# A nanobody against a DUF995 domain-containing protein

The starting design was a 121-residue nanobody set against the strands and loops of a DUF995 domain-containing protein from Paracoccaceae. All structures and outcomes here are model predictions, not experimental results. Numbering is sequential along each chain and follows no antibody scheme.

Target: MTMRKALLAALLALPLPALAEGGKPLTAEEFDTLTRGKVMDTWSFGSIYGVEKFLPGGRSIWEDERGCMYGTWEQVGEMICFTYEDDPSTPDCWTYFDTGDGGLSAQFNGDPSVEPIYLKPSNHAMTCNEYLGA

Starting design: QVQLQESGGGLVQPGGSLRLSCAASGRTDGIYAMSWFRQAPGKEREFVATARWSSDRTFYADSVQGRFTVSRDNAKNTVYLQMNSLKPEDTAVYYCAILKLSGRSLIAAYWGQGTQVTVSS

Co-folded model of the target and the binder:
């Protein structure tokens, strides 16, 4: 019956948290701090469809039902762009945001009209090994 | 070109059940998943359930977990949604979609026309 009052007052007293979707994009340093050494499940359209492991030095391993892809990432403008060994001329670029719960959200090419992805800490091991297949 | 046809919607009392079907025709190669979404009046379309096409994995929105079951028949290019213990808040137009992988993105490549489900006493 009285649950609404405390929530409304909290919103008026504080600046909006940066973890709101569409907030401040992560820098490369922030992204690396939040991801390095972690295995992250990747969700879109309400389901997991891939797993990514983030290694030191801007390296990453992507795994989905098609297998393993080995790559690197770097910041380009406000985006984090991934280049994978099977298509090195076509980087995949994303604007990342901290969701504040150990996870991230991302917009493909910074486009909010495209279904976003969500990265969540994984509780299972990746089947890919860490050595690069190149 | 792919066409998706949903069927099985209707009017049902609270606590009742319905079974939706969605059949895909045309060029159906490369299906990653077939999924159900719904849209209630004045609301955005929301995820309901997904059946992976090449495995037995399924996923559900929290609001339907334990009440709805998604299944597939690959030979018929068909996905089903068994909806049990229906509630008035399940009232919506239900859409099916084919999801495909494009690089490391998951896209909704094709959408059906929708089937109305109304849960009312």
């Amino acid at each position: 019956m009285t649950m609404r009052k405390a929530l409304l007052a909290a919103l008026l007293a504080l600046p909006l948290p940066a973890l709101a979707e569409g907030g401040k994009p992560l820098t490369a340093e922030e992204f690396d701090t939040l991801t390095r050494g972690k295995v992250m499940d990747t969700w879109s359209f309400g389901s997991i469809y891939g797993v990514e492991k983030f290694l030191p030095g801007g390296r990453s391993i992507w795994e989905d039902e098609r297998g393993c892809m080995y790559g690197t990432w770097e910041q380009v403008g406000e985006m984090i762009c991934f280049t994978y060994e099977d298509d090195p001329s076509t980087p995949d670029c994303w604007t990342y945001f901290d969701t504040g719960d150990g996870g991230l959200s991302a917009q493909f090419n910074g486009d909010p009209s495209v279904e976003p992805i969500y990265l969540k800490p994984s509780n299972h091991a990746m089947t890919c090994n860490e050595y690069l297949g190149a | 070109q792919v066409q998706l046809q949903e069927s099985g919607g209707g009017l049902v009392q609270p606590g009742g059940s319905l079974r939706l079907s969605c059949a895909a025709s045309g060029r159906t190669d490369g299906i990653y998943a077939m999924s159900w979404f719904r849209q209630a009046p004045g609301k955005e379309r929301e995820f309901v359930a997904t059946a992976r096409w090449s495995s037995d994995r399924t996923f559900y929105a929290d609001s339907v977990q334990g009440r709805f079951t998604v299944s597939r028949d690959n030979a018929k290019n068909t996905v089903y949604l068994q909806m049990n213990s229906l509630k008035p808040e399940d009232t919506a137009v239900y859409y099916c979609a084919i999801l495909k992988l494009s690089g490391r993105s998951l896209i909704a490549a094709y959408w059906g026309q929708g089937t109305q489900v109304t849960v009312s006493s």

The binder's Phe37, Phe47, Leu99, Leu106 and Ala108 gathered around target Phe45, while its Tyr32, Leu101 and Leu106 met target Tyr49. In CDR2, Phe59 rested on target Ser47 and Ile48, and Arg52 formed a salt bridge with target Glu65. In CDR3, Gly103 and Arg104 made backbone hydrogen bonds to target Arg66 and Tyr49, respectively. The Arg104 side chain lay against target Trp62 and Tyr84 and paired with Asp92.

## L101I

For this binder, L101I was predicted to be binding-neutral. In CDR3, Leu101 had touched target Tyr49 and Arg66; isoleucine kept Tyr49 and traded Arg66 for Asp64. Binder Thr50 also gained a hydrogen bond to target Ser47. Either aliphatic isomer seemed to fit, and the starting design was retained.

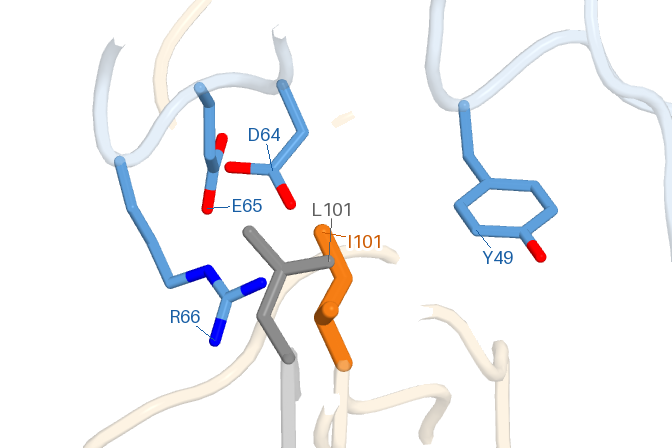
L101I (old side chain gray, new orange) beside target Tyr49, Asp64, Glu65 and Arg66 (blue). The close-ups each come from a single predicted structure, whose polar contacts are dashed; the text follows the consensus of the predictions, so the two can differ.

## R104E/A108M

Following R104E/A108M, predicted binding was greatly reduced. The mutant could not be placed reliably, leaving no new contacts to inspect. Glutamate put a negative charge where arginine had paired with target Asp92, so repulsion was a plausible cause, though the bulkier methionine near target Phe45 may have contributed.

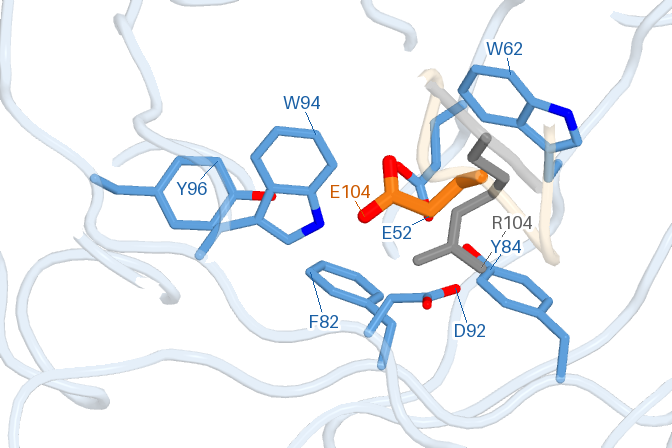
R104E with target Glu52, Trp62, Tyr84 and Asp92.

## S105R/A108P

With S105R/A108P in place, predicted binding was stronger than for the starting design. Ser105 had only grazed the target, whereas arginine lay against target Trp94 and Phe108, aromatic rings that suit a long, cationic side chain. Proline kept alanine's contact with target Phe45 and may have stiffened CDR3.

Binder Leu101 gained target Asp64 and Glu65, while Leu99 and Leu106 left Phe45 and Leu106 also left Ser44. Neither change was tested alone, and both were carried forward in the best design so far.

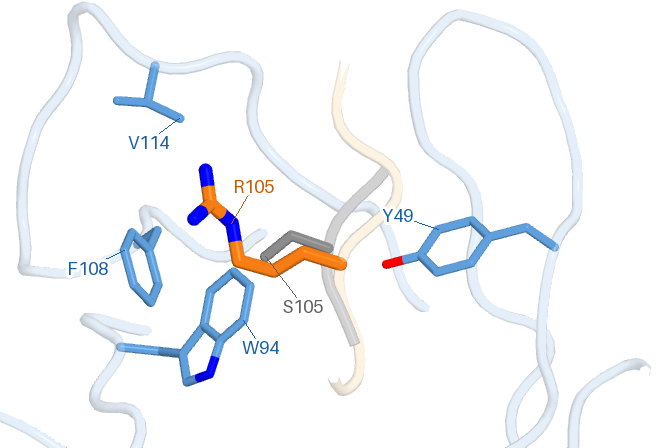
S105R with target Tyr49, Trp94, Phe108 and Val114.

## S54Y

The S54Y change was predicted to make little difference to binding. Ser54 in CDR2 had brushed target Glu65, and tyrosine found no lasting partner. The ring apparently added bulk without adding interface, and it was not kept.

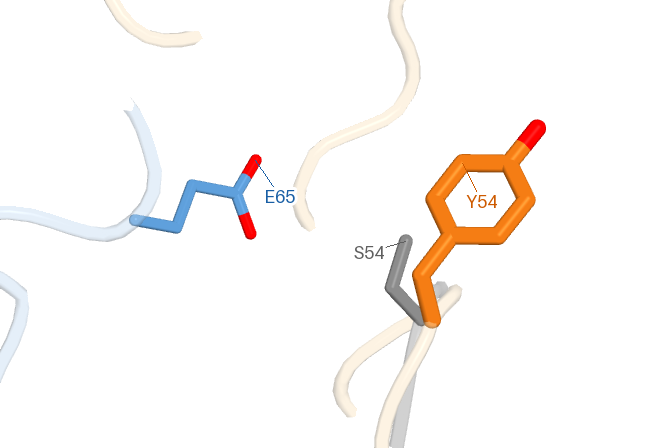
S54Y near target Glu65.

## Y32D/R104E

After Y32D/R104E, predicted binding fell sharply, and no dependable pose emerged. In the best design so far, CDR1 Tyr32 touched target Tyr49 and Glu65, while Arg104 now bridged target Glu52 as well as Asp92 and also reached Phe82. Both changes brought carboxylates toward acidic target residues, so either could have been repelled.

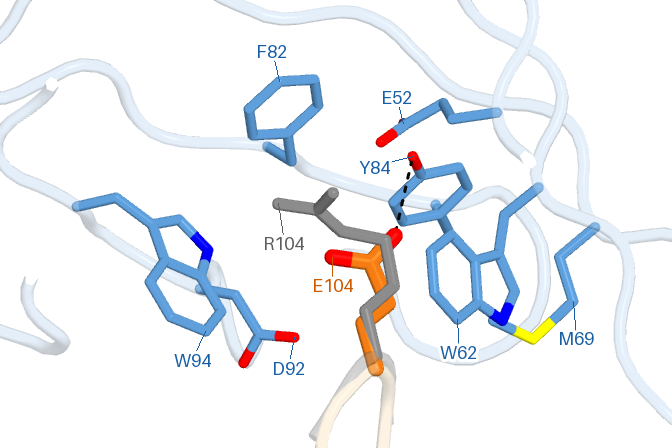
R104E with target Glu52, Trp62, Phe82, Tyr84 and Asp92.

## F59Y/L106F

With F59Y/L106F, the modelled binding was weaker than for the best design so far. Tyr59 kept target Ser47 and Ile48 but lost the contact phenylalanine had made with Trp43. Phe106 kept leucine's contact with target Tyr49 and added Ser44, while binder Leu101 lost target Glu65. The added hydroxyl or the larger side chain at 106 may have disturbed a close fit.

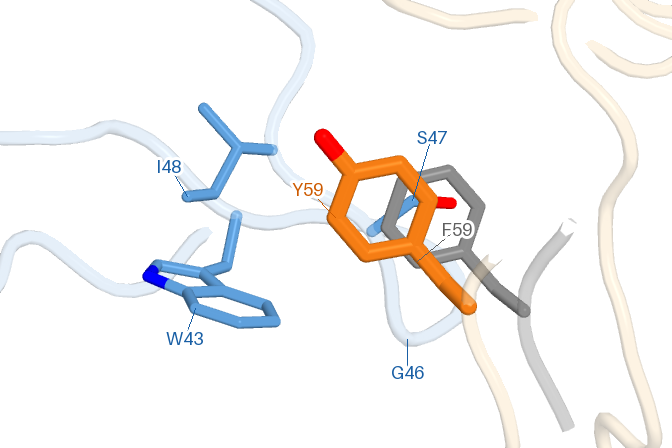
F59Y with target Trp43, Gly46, Ser47 and Ile48.

## Y32M/R105W

For this binder, Y32M/R105W was predicted to hinder binding severely. Met32 still touched target Tyr49 and Glu65, and Trp105 still met target Trp94 and Phe108. Binder Arg52 gained a hydrogen bond to the backbone of target Ile48, and Leu101 lost Glu65. These small differences did not explain the drop; losing the charge at 105 or the ring at 32 may have mattered.

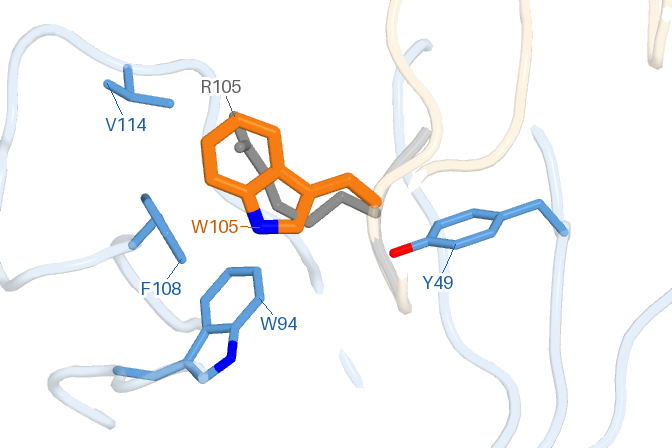
R105W with target Tyr49, Trp94, Phe108 and Val114.

## S54R/L99M

Following S54R/L99M, predicted binding was enhanced. Arg54 formed a salt bridge with target Glu65, which serine had scarcely reached. In CDR3, flexible Met99 restored the contact with target Phe45 that leucine no longer held, though binder Leu101 lost Glu65. Either new interaction could have helped, and this mutant became the best design so far.

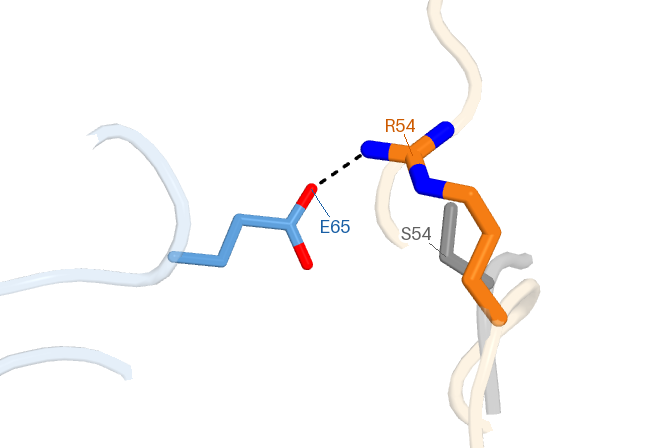
S54R beside target Glu65.

## R52I

With R52I in place, predicted binding was stronger than for the best design so far. The binder gave up the Arg52 salt bridge to target Glu65, and isoleucine only skimmed target Ile48. Binder Thr50, however, settled against target Ser47 and hydrogen-bonded to it.

With Arg54 already serving Glu65, a second arginine may have been redundant or crowded. The Thr50 bond was an incomplete explanation, having also appeared with L101I without benefit. R52I was carried forward.

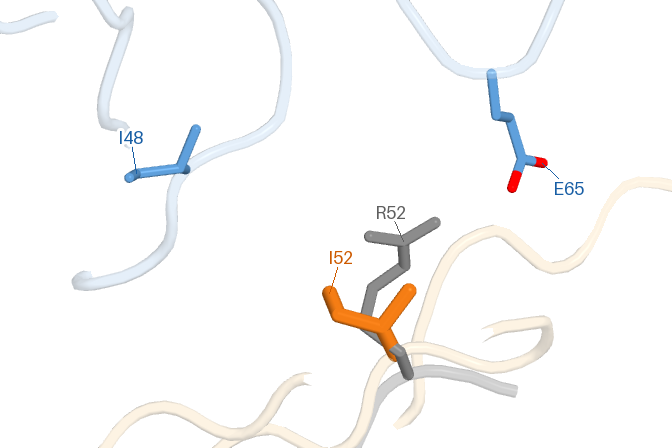
R52I with target Ile48 and Glu65.

## I52L/L101Y

The I52L/L101Y pair was predicted to hinder binding greatly. Leu52 made no sustained target contact. Tyr101 kept leucine's partners, target Tyr49, Asp64 and Arg66, and added Glu65 and a hydrogen bond to the Tyr49 backbone. But the binder shifted, and its Arg104 lost target Glu52 and Phe82 while picking up Asp86. The larger ring may have won local contacts by displacing CDR3.

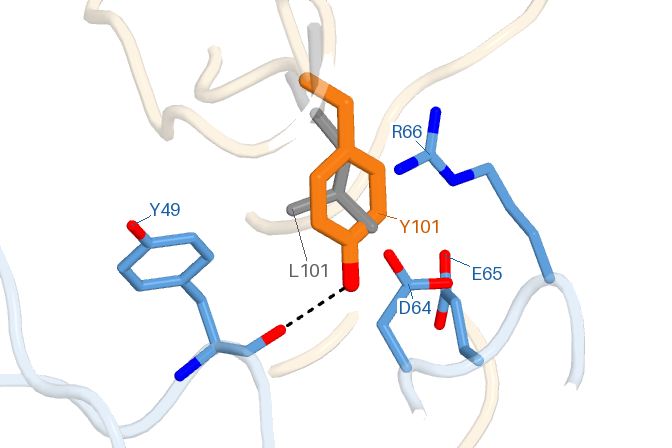
L101Y with target Tyr49, Asp64, Glu65 and Arg66.

## R104G/R105V

Following R104G/R105V, predicted binding dropped steeply, and the mutant's position on the target was uncertain. Glycine offered no side chain for target Glu52, Asp92 and the nearby rings, and valine had far less reach toward target Trp94 and Phe108. This suggested that the arginines mattered even when no opposing charge was introduced.

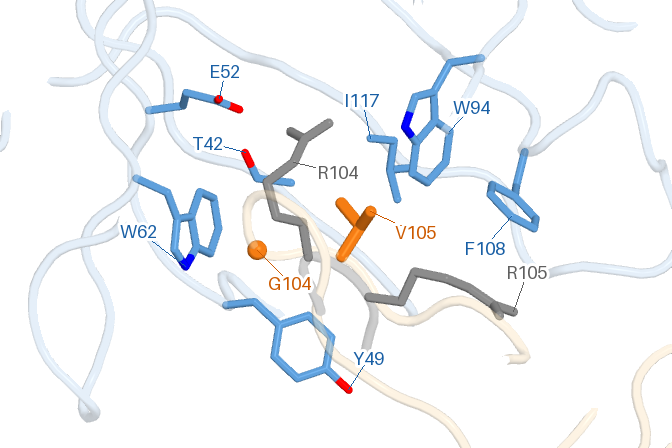
R104G and R105V with target Glu52, Trp62, Trp94 and Phe108.

## L101F/R105D

With L101F/R105D, predicted binding was far weaker than for the best design so far, and no binding mode could be trusted. Phenylalanine may have crowded leucine's site by target Tyr49, Asp64 and Arg66. Aspartate was probably a poor partner for the rings of target Trp94 and Phe108, especially with acidic Asp92 nearby.

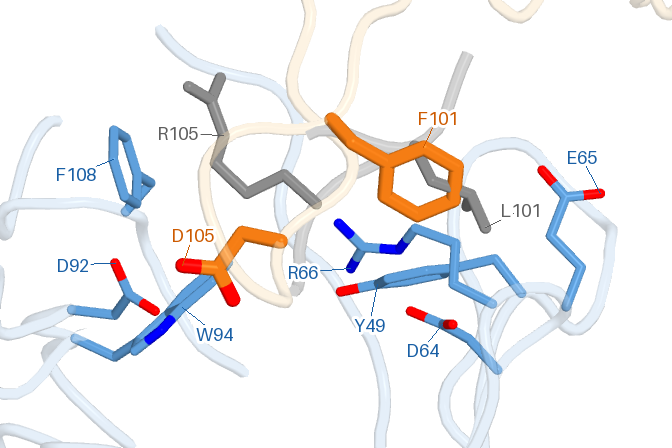
L101F and R105D with target Tyr49, Arg66, Asp92, Trp94 and Phe108.

## R105Y/L106V

For this binder, R105Y/L106V was expected to impair binding heavily. Tyr105 kept target Trp94 but exchanged Phe108 for Val114. The shorter Val106 held target Tyr49 and lost Ser44. As with tryptophan, an aromatic ring at 105 seemed a poor stand-in for arginine, although the accompanying change again blurred the cause.

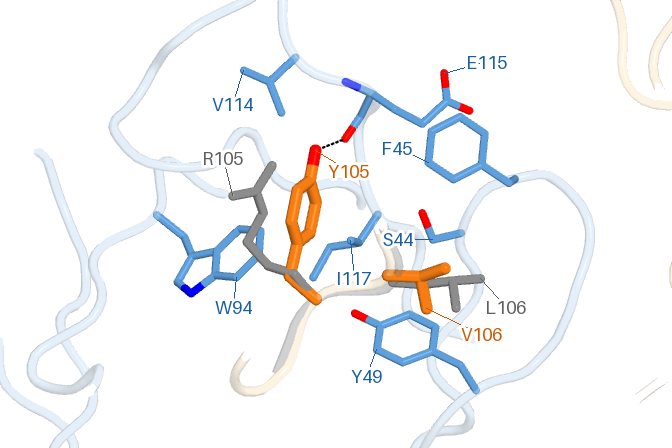
R105Y and L106V with target Ser44, Tyr49, Trp94 and Val114.

## S102I/R105P

After S102I/R105P, modelled binding was much reduced. In CDR3, Ser102 had lightly touched target Arg66; isoleucine met target Phe108 instead. Pro105 kept target Trp94 but swapped Phe108 for Trp62.

The binder moved, losing its Arg54 bridge to target Glu65, Thr50's packing against Ser47, and a hydrogen bond that Tyr32 had by then formed to the Ile48 backbone. A reshaped CDR3 may have pulled the other loops out of position.

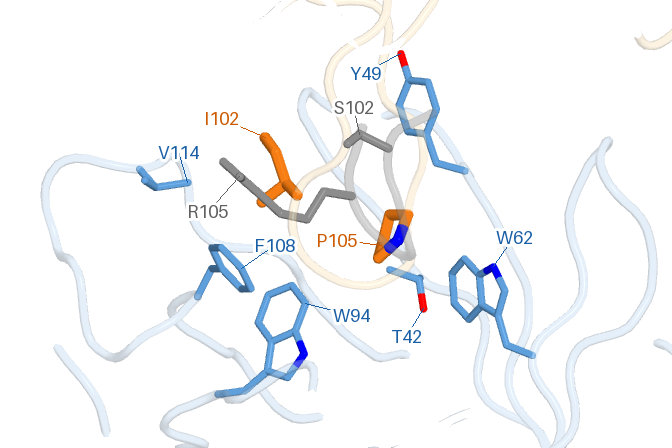
S102I and R105P with target Trp62, Trp94 and Phe108.

## R104K/P108I

With R104K/P108I in place, predicted binding was weaker than for the best design so far. Lysine kept the backbone bond to target Tyr49, the Glu52 salt bridge and the Trp62 and Tyr84 contacts, even hydrogen-bonding to Tyr84. It lost Asp92 and Phe82, suggesting that arginine's broad guanidinium spans this site better.

Ile108 touched target Phe45 as proline had, and binder Leu106 regained that ring. Binder Tyr32 lost its bond to target Ile48, Thr50 its packing against Ser47, and Phe59 its contact with Trp43.

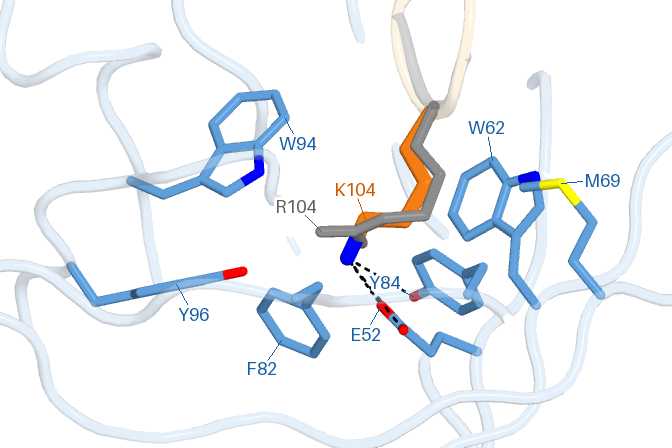
R104K with target Glu52, Trp62, Phe82 and Tyr84.

## Y32F/L101I

For this binder, Y32F/L101I was predicted to be roughly neutral. Phe32 kept target Tyr49 and Glu65 but lost the hydrogen bond to Ile48. Ile101 retained only target Asp64, leaving Tyr49 and Arg66. The lost interactions appeared dispensable in this combination, and the mutant was not adopted.

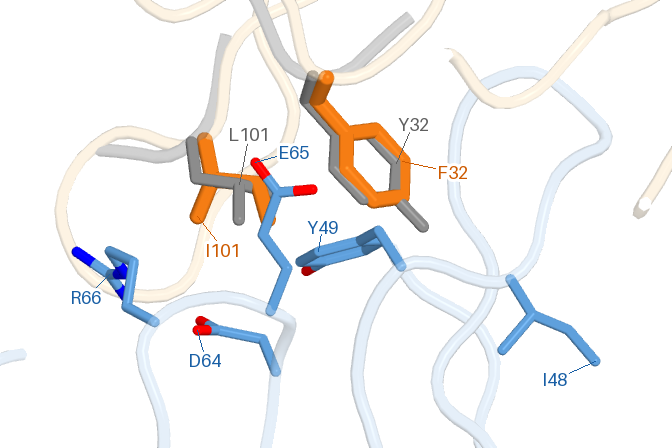
Y32F and L101I with target Ile48, Tyr49, Asp64, Glu65 and Arg66.

## What the predictions favor

The best design overall carried R52I/S54R/L99M/S105R/A108P. It had a confidently modelled interface and was predicted to bind far better than the starting design.

Final design: QVQLQESGGGLVQPGGSLRLSCAASGRTDGIYAMSWFRQAPGKEREFVATAIWRSDRTFYADSVQGRFTVSRDNAKNTVYLQMNSLKPEDTAVYYCAIMKLSGRRLIPAYWGQGTQVTVSS

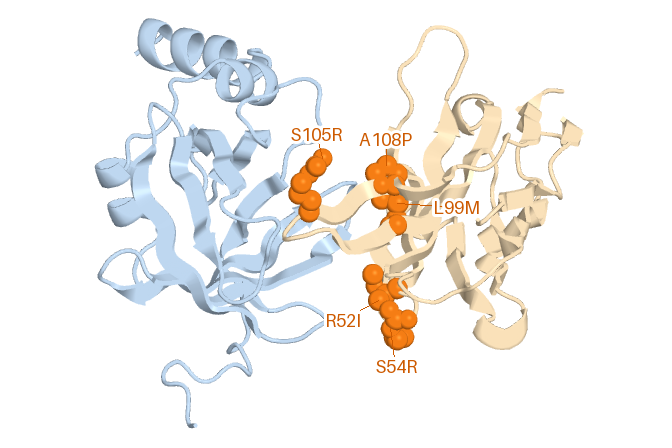
The whole final complex, with the target pale blue, the binder pale orange and side chains differing from the start as orange spheres.

The predictions favor arginine at binder position 104, bridging target Glu52 and Asp92 amid Trp62, Phe82 and Tyr84, and at 105, against target Trp94 and Phe108. Every mutant replacing either arginine fared worse, although each also carried a second change.

Around target Phe45, they favor a nonpolar cluster of binder Phe37, Phe47, Met99 and Pro108. Target Tyr49 appears best served by an aromatic ring at binder position 32, leucine or isoleucine at 101, and leucine at 106. In CDR2, the favored arrangement is Arg54 facing target Glu65, isoleucine at 52, Thr50 bonding to target Ser47, and Phe59 against target Trp43 and Ile48.

The predictions argue against acidic side chains at binder positions 32, 104 and 105, aromatic rings at 101 and 105, and added contacts that come at the price of shifting the binder.